# Tuning a nanobody against a DUF192 domain-containing protein

The starting design was a 112-residue nanobody that sat across strands and loops of a DUF192 domain-containing protein from Alphaproteobacteria, using both its CDRs and its framework.

Target sequence: MLYVVLSLLAWTAAAAAQERVPLTVETAAGVRHEFQVEIAATEAERNRGLMYRQELAPDHGMLFVFARPTRVTMWMKNTPLPLDMLFIGNDGRIVDLHERAVPYSLDTIAAGRRARYVLEVNGGTVERLGLAVGDRVTGAGVGG

Starting nanobody: EVQLVESGGGLVQAGGSLRLSCVASGIIFSRGQRAWYRQPPGNERDWVATIGPQGTNYADSVKGRFTVSRDNAKNTLYLQMNSLEPEDTATYYCWDNKNRIWGQGTLVTVSS

Predicted complex (target, then binder):
């Protein structure tokens, strides 16, 4: 009798771990910094971005991918994390940077040049690692 | 408060050299990154060279011919341009990333 089987659904949310792929930024000194990035390639994914995200590990980020180089605009709507934004050209070089974007701001942040990708990482990363315009980004399909 | 003023542009023959200066007034961080961009007539601004905490980087089209440097005591960024080509004709702009400001530009014309 009993053993009515208890159908206990214990979902441990193994948090549907966001798939991350490696991406490397190489500084002018040749120092390589590796990140693990989520990819935002569809319009829906890019519009969501890192909205509502409460935590981001120091070496994690999100790579926004556009079908062609364009004048990208970004904002911090619904985004509690302060972020640094790296605007990356078709050749994988950083073409512009915006440091410490203000959480929740609706102000538009625009690249000064056309970009094919935007890498978002924790605010302060650019300063901590000495990243600069002209640094080369590789991995995660950048440049391809 | 913070202002960038480029100077040193002018007309120069192909093969010649020119040195541009960008003087900053106000607060400028010595460890910050500064860059030169250029805008050929009718085109977008293109990145030329960066000097930052990890050293310098150059666009492929100018590497080996241009040298970026700075004198922090004078708050001045320099661009030494050697072996100039007609394709280098552009208005050259100084950029300070921390303050997100441009200078007003200085025109360089390279004649053949």
């Amino acid at each position: 009798m009993l053993y009515v089987v208890l159908s206990l659904l214990a979902w441990t949310a193994a948090a549907a771990a966001q798939e991350r792929v490696p991406l490397t930024v190489e500084t002018a000194a040749g120092v390589r910094h590796e990140f693990q990035v989520e990819i935002a390639a569809t319009e829906a994914e890019r519009n969501r971005g890192l909205m509502y995200r409460q935590e981001l590990a120091p070496d994690h980020g999100m790579l926004f991918v556009f079908a062609r180089p364009t004048r990208v605009t970004m904002w911090m709507k619904n985004t509690p994390l302060p972020l640094d934004m790296l605007f990356i050209g078709n050749d994988g070089r950083i073409v512009d940077l915006h440091e410490r974007a203000v959480p929740y701001s609706l102000d538009t942040i625009a690249a000064g040049r056309r970009a094919r990708y935007v890498l978002e990482v924790n605010g302060g990363t650019v300063e901590r690692l000495g990243l600069a315009v002209g640094d080369r980004v590789t991995g995660a399909g950048v440049g391809g | 408060e913070v202002q960038l003023v480029e100077s040193g542009g002018g007309l120069v023959q192909a093969g010649g050299s020119l040195r541009l200066s960008c003087v900053a007034s106000g607060i400028i961080f010595s460890r910050g990154q500064r860059a030169w961009y250029r805008q050929p007539p009718g085109n977008e601004r293109d990145w030329v060279a960066t000097i930052g905490p990890q050293g310098t980087n150059y666009a492929d089209s100018v590497k080996g011919r241009f040298t970026v440097s700075r004198d922090n005591a004078k708050n001045t960024l320099y661009l030494q341009m050697n072996s100039l080509e007609p394709e280098d004709t552009a208005t050259y702009y100084c950029w300070d990333n921390k303050n997100r400001i441009w200078g007003q530009g200085t025109l360089v014309t390279v004649s053949s």

Numbering is sequential along each chain and follows no antibody scheme. CDR1 and CDR2 met the target's Gly130 to Asp135 stretch, with CDR2 also covering Thr27 to Ala29. CDR3 reached target Asp96, Leu97 and Glu99, while acidic framework residues paired with target arginines. Every structure and binding effect described here was computed rather than measured.

## 1. Positions 33 and 54

The first variant put proline in place of Gln33 in CDR1 and glutamate in place of Gln54 in CDR2. Gln33 had hydrogen-bonded to the backbone of target Leu131 and Val133, and Gln54 had rested against target Thr27, Ala29 and Gly130.

Predicted affinity fell sharply, and no reliable pose emerged. Proline cannot replace those hydrogen bonds, though either mutation could have been responsible.

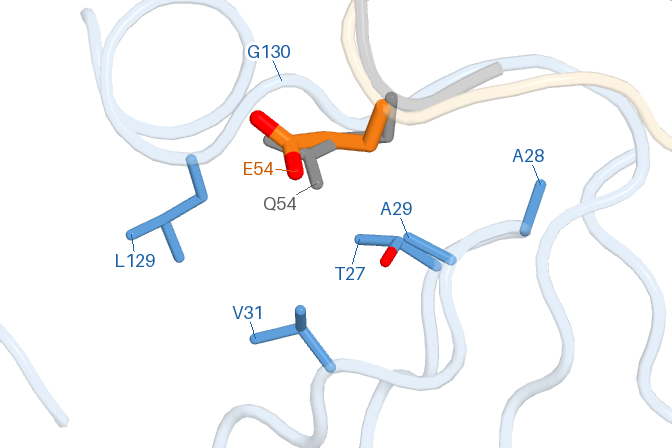
Glutamate in place of Gln54 near target Thr27, Ala29 and Gly130, with the old side chain gray, the new one orange and target residues blue. The close-ups each come from a single predicted structure, whose polar contacts are dashed; the discussion ignores those that don't recur across predictions.

## 2. Position 57

Next came glutamine in place of Asn57, a CDR2 residue that lay against target Ala28 and Gly134 and hydrogen-bonded to Asp135.

The result was a large fall in predicted affinity, with no trustworthy placement of the nanobody. Since the amide was retained, the extra methylene probably carried it beyond a useful position.

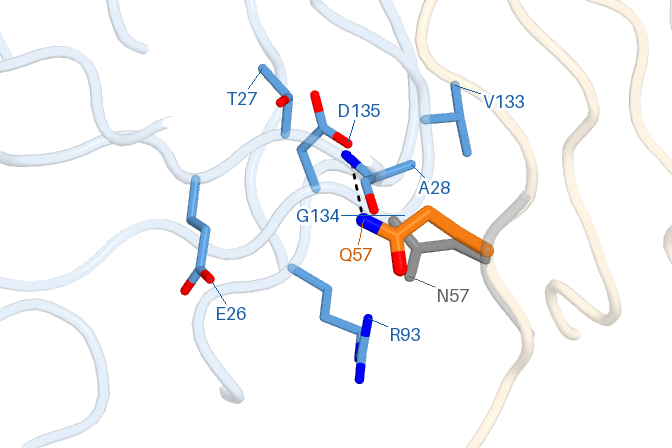
Glutamine in place of Asn57, with target Ala28, Gly134 and Asp135.

## 3. Position 50

This variant had tryptophan in place of Thr50 in CDR2. The threonine had touched target Val133 and hydrogen-bonded to its backbone.

Predicted affinity dropped steeply, and the complex could not be modelled with confidence. An indole was plausibly too bulky so close to the target's main chain.

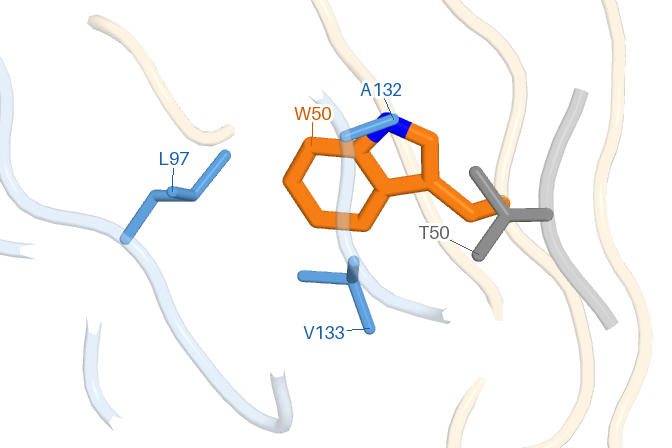
Tryptophan in place of Thr50, with target Leu97, Ala132 and Val133.

## 4. Position 56

Alanine went in place of Thr56, a CDR2 residue that only grazed target Ala28.

Predicted affinity rose, making this the current lead. Alanine made equally little contact, but neighboring Asn57 gained a hydrogen bond to the backbone of target Gly134, while binder Asp46 lost its salt bridge to target Arg113. The smaller side chain may have let CDR2 settle more favorably.

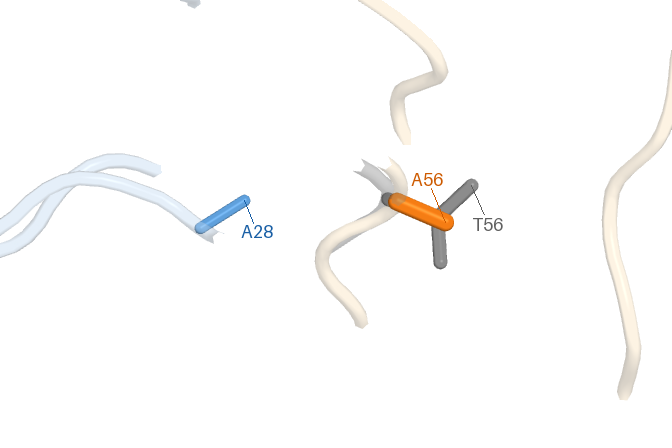
Alanine in place of Thr56, beside target Ala28.

## 5. Position 55

With Ala56 carried forward, leucine was tried in place of Gly55 in CDR2, which had brushed target Ala28.

Predicted affinity fell far below the current lead's, and no dependable pose was found. The turn may need glycine's backbone freedom, or may lack room for a side chain.

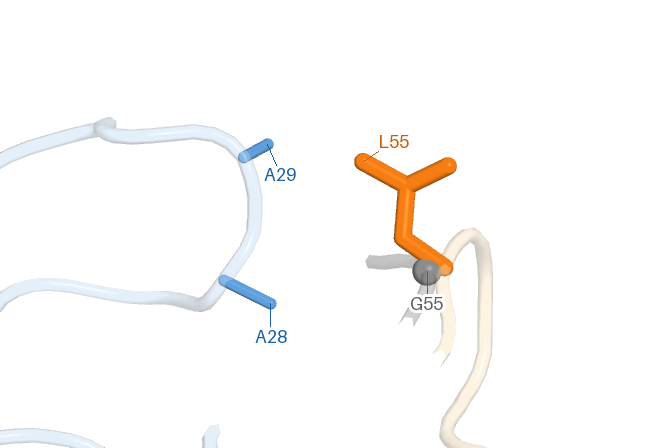
Leucine in place of Gly55, with target Ala28 and Ala29.

## 6. Position 54

Glycine in place of Gln54 removed the CDR2 side chain that lay against target Thr27, Ala29 and Gly130.

Predicted affinity fell. Gly54 made a backbone-to-backbone hydrogen bond with target Ala29, but the packing disappeared, as did binder Asn57's bond to target Gly134. A main-chain contact apparently could not make up for the surface glutamine had covered.

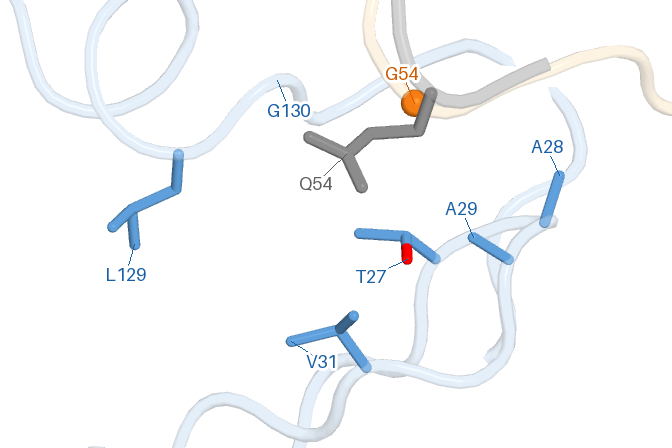
Glycine in place of Gln54, with target Thr27, Ala29 and Gly130.

## 7. Position 100

In CDR3, tyrosine went in place of Arg100, which had formed a salt bridge with target Asp96 and a hydrogen bond to the backbone of Leu97.

Predicted affinity fell heavily. Tyrosine touched and hydrogen-bonded to target Asp96, and binder Trp95 met target Val133, but binder Lys98 ended up near the target's own Arg100. That repulsion, or an awkward fit of the ring, may explain the loss.

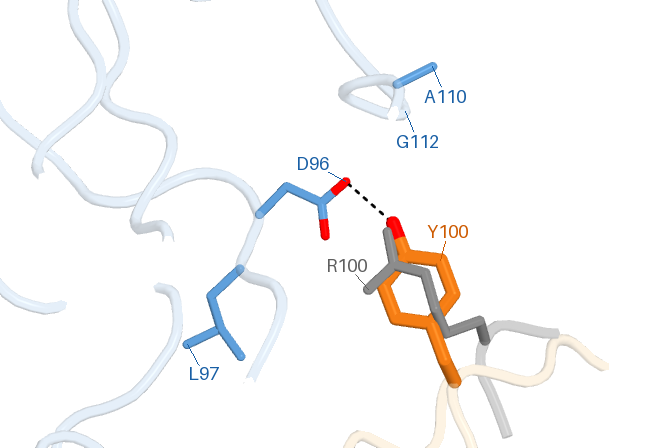
Tyrosine in place of binder Arg100, with target Asp96 and Leu97.

## 8. Position 55

Serine in place of Gly55 added a small polar side chain where CDR2 skimmed target Ala28.

There was a large drop in predicted affinity, with no convincing pose. Because serine fared as poorly as leucine, a need for glycine's backbone geometry seemed likelier than a problem of bulk alone.

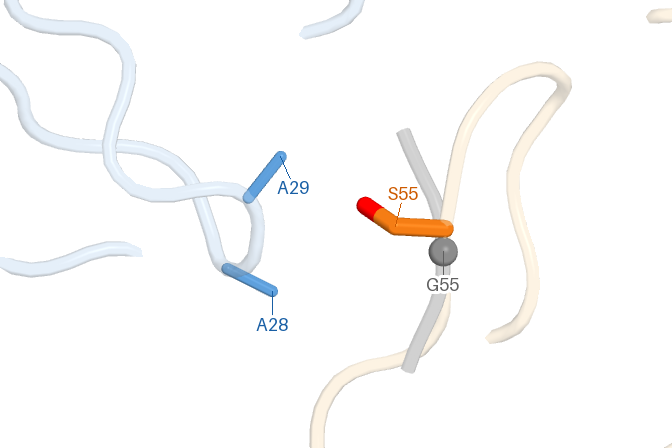
Serine in place of Gly55, with target Ala28 and Ala29.

## 9. Position 50

Valine in place of Thr50 exchanged a hydroxyl for a methyl on the binder residue that touched target Val133 and bonded to its backbone.

Predicted affinity plunged, and the pose became uncertain. Valine and threonine are nearly the same shape, suggesting that polarity mattered here as well as size.

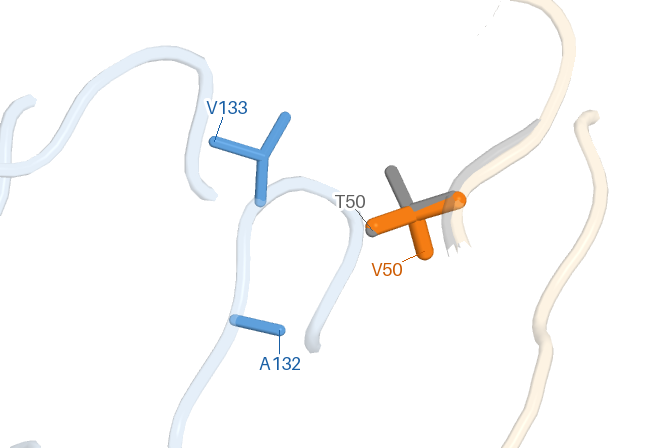
Valine in place of Thr50, laid onto the earlier design's pose beside target Ala132 and Val133.

## 10. Positions 32 and 97

This variant combined alanine in place of Gly32 in CDR1 with tyrosine in place of Asn97 in CDR3. Gly32 had no consistent target contact, and Asn97 only skirted target Asp96, Leu97 and Glu99.

Predicted affinity rose, and both mutations joined the current lead. Tyr97 settled against target Val133, while Ala32 stayed out of contact. Binder Asn57 replaced Thr50 in bonding to the target's Val133 backbone, giving up its Ala28 contact and Gly134 bond, and binder Gln54 gained a bond to the backbone of target Leu129. Covering a hydrophobic valine with a ring plausibly helped, but neither mutation was tested alone.

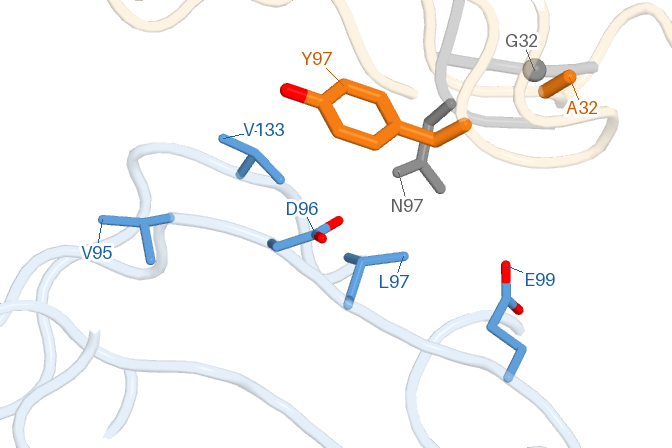
Tyrosine in place of Asn97 and alanine in place of Gly32, with target Leu97, Glu99 and Val133.

## 11. Position 56

Threonine in place of Ala56 restored the original CDR2 residue where alanine lightly touched target Ala28.

Predicted affinity fell a long way. Threonine's contact was just as faint, and binder Trp47 lost contact with target Arg113. The contacts hardly explained so large an effect, but alanine had now been favored in two backgrounds.

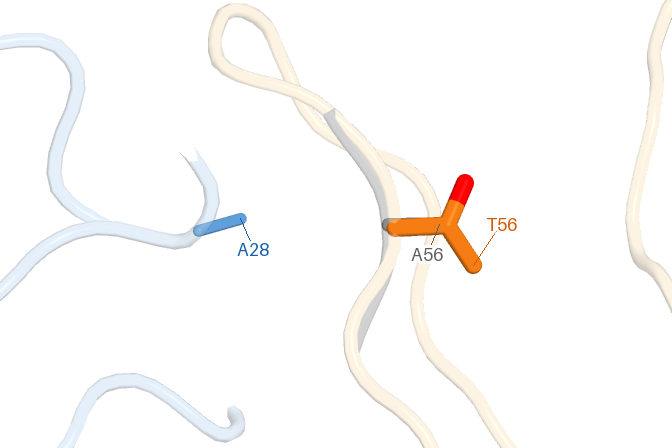
Threonine in place of Ala56, beside target Ala28.

## 12. Position 100

Glutamine in place of binder Arg100 neutralized the side chain that paired with target Asp96 and bonded to the Leu97 backbone.

Predicted affinity held roughly steady, and the current lead kept arginine. Gln100 made no lasting contact. Elsewhere, binder Arg45 and Thr50 gained hydrogen bonds while Gln54 lost some. The salt bridge therefore looked dispensable, suggesting that tyrosine's earlier penalty involved more than lost charge.

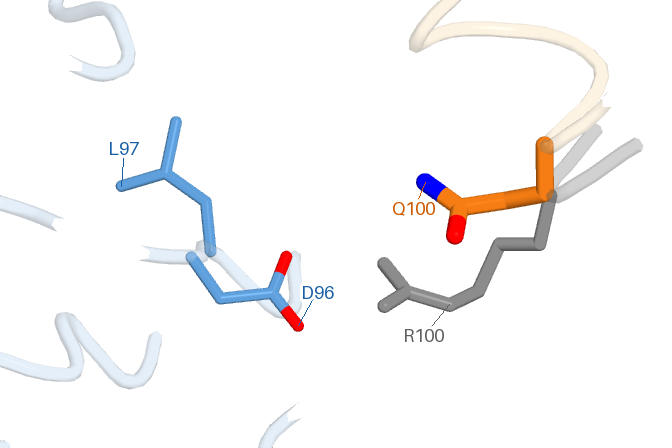
Glutamine in place of binder Arg100, with target Asp96 and Leu97.

## 13. Position 29

Serine was put in place of Phe29, a CDR1 residue with no persistent target contact.

A rise in predicted affinity made this the current lead. Serine also stayed off the target, while binder Arg45 gained a backbone hydrogen bond to target Arg113 and binder Trp47 lost contact with that arginine. The benefit was presumably indirect, perhaps through the shape of CDR1.

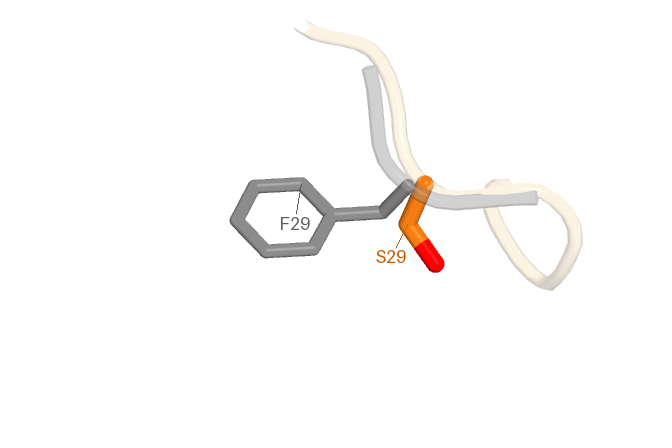
Serine in place of Phe29, with no target residue close enough to draw.

## 14. Positions 31 and 97

Asparagine went in place of both Arg31 and Tyr97. In the current lead, Arg31 of CDR1 formed a salt bridge with Glu127 on a target helix, and Tyr97 covered target Val133.

Predicted affinity fell sharply. Asn31 made no steady contact and Asn97 merely grazed target Leu97 and Glu99, while several hydrogen bonds to the target backbone rearranged. Losing the ring, the arginine or both could have accounted for the fall.

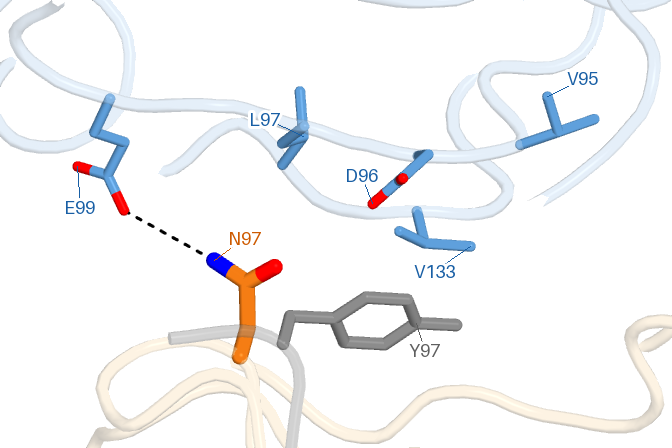
Asparagine in place of Tyr97, with target Leu97, Glu99 and Val133.

## 15. Position 33

Here valine stood in place of binder Gln33, which had touched target Ala132 and hydrogen-bonded to the backbone of Leu131 and Val133.

The fall in predicted affinity was large. Valine kept the Ala132 contact but neither hydrogen bond, and binder Arg31 traded its salt bridge with target Glu127 for a bond to that residue's backbone. A short, nonpolar side chain probably left the target's main chain unsatisfied.

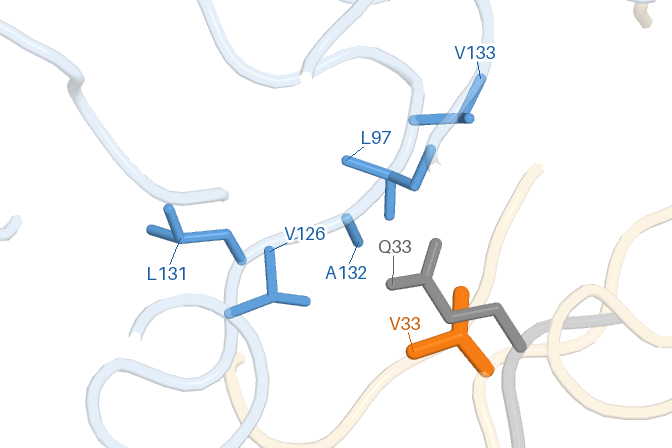
Valine in place of Gln33, with target Leu131, Ala132 and Val133.

## 16. Position 33

Methionine in place of binder Gln33 offered similar length without the amide that bonded to target Leu131 and Val133.

Predicted affinity fell, though less than with valine. Methionine nestled against target Leu97, Ala132 and Val133, and this broader packing seemed to repay only part of the lost hydrogen bonding.

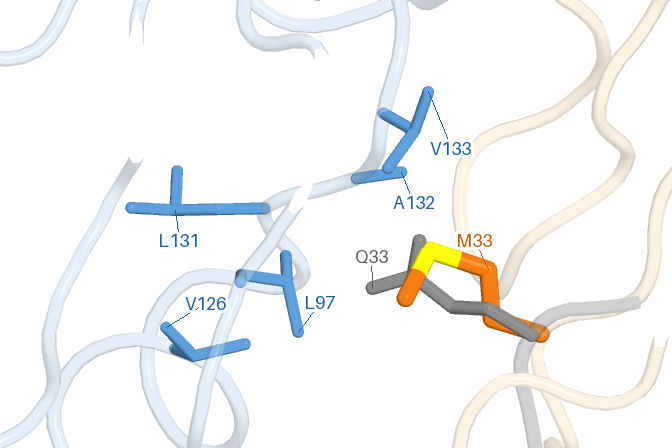
Methionine in place of Gln33, with target Leu97, Ala132 and Val133.

## 17. Position 58

Phenylalanine in place of Tyr58 removed a hydroxyl from a CDR2 residue that had no regular target contact.

Predicted affinity was essentially unchanged, so tyrosine stayed. Phe58 just reached target Arg93. Binder Gln54 lost contact with target Gly130, and binder Arg31 lost its salt bridge to target Glu127, hinting that neither interaction was essential.

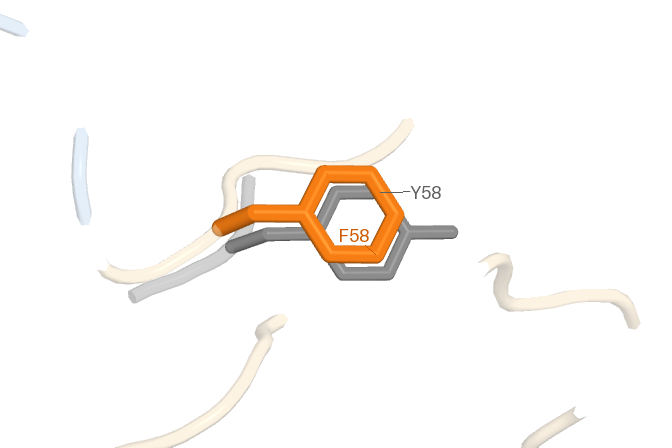
Phenylalanine in place of Tyr58, with no target residue near enough to show.

## 18. Positions 97 and 100

CDR3 received histidine in place of Tyr97 and tyrosine in place of Arg100. The old residues had covered target Val133 and paired with target Asp96, respectively.

Predicted affinity dropped steeply. His97 touched target Leu97 and hydrogen-bonded to Glu99 instead of covering Val133, while Tyr100 hydrogen-bonded to target Asp96. Tyr100 had already been costly alone, so histidine's share remained unclear.

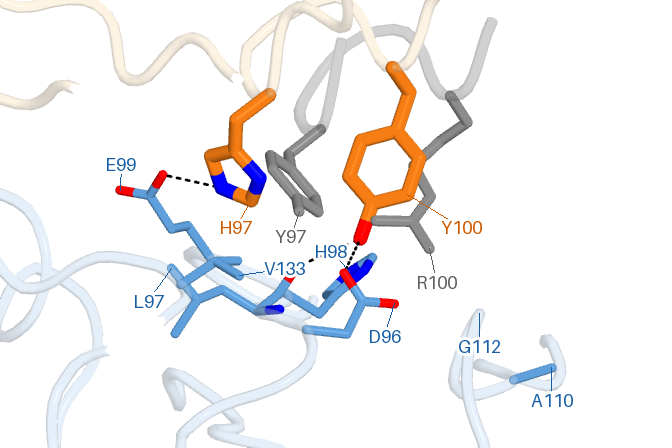
Histidine in place of Tyr97 and tyrosine in place of Arg100, with target Asp96, Leu97, Glu99 and Val133.

## The best design and what the predictions favor

Variant 13 was the best overall, carrying Ser29, Ala32, Ala56 and Tyr97. Its predicted affinity was far above the starting design's, and its interface was modelled with confidence.

Final nanobody: EVQLVESGGGLVQAGGSLRLSCVASGIISSRAQRAWYRQPPGNERDWVATIGPQGANYADSVKGRFTVSRDNAKNTLYLQMNSLEPEDTATYYCWDYKNRIWGQGTLVTVSS

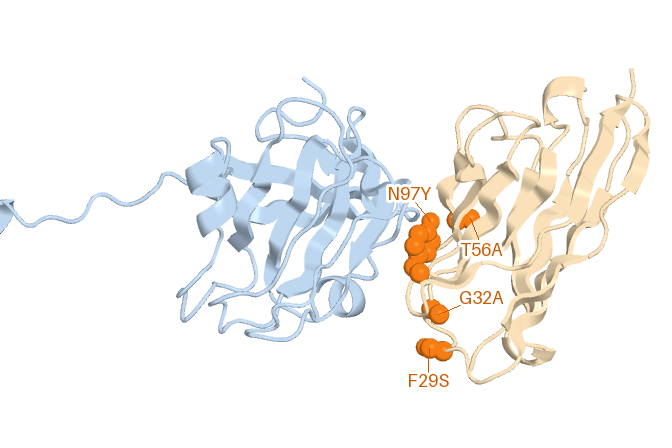
The whole final complex, with the target pale blue, the binder pale orange and side chains that differ from the start as orange spheres.

The predictions favored a binder that met the target's Leu129 to Asp135 stretch with polar side chains of closely matched length. On the binder, that meant Gln33 bonding to the target backbone, a small polar Thr50 beside target Val133, Gln54 spanning target Thr27 and Gly130, and Asn57 reaching target Asp135.

Around that core, they favored binder Gly55 and Ala56 in the CDR2 turn, Ser29 in CDR1, and Tyr97 over target Val133 together with Ala32. Framework Tyr37, Arg45 and Trp47 added contacts at target Arg113 and Gly134. Binder Arg31 and Arg100 paired with target Glu127 and Asp96, although each salt bridge could be lost at little predicted cost.

The binder changes to avoid, by these predictions, were nonpolar residues at 33 or 50, removal of the side chain at 54, an added side chain at 55, threonine at 56, a longer amide at 57 and tyrosine at 100.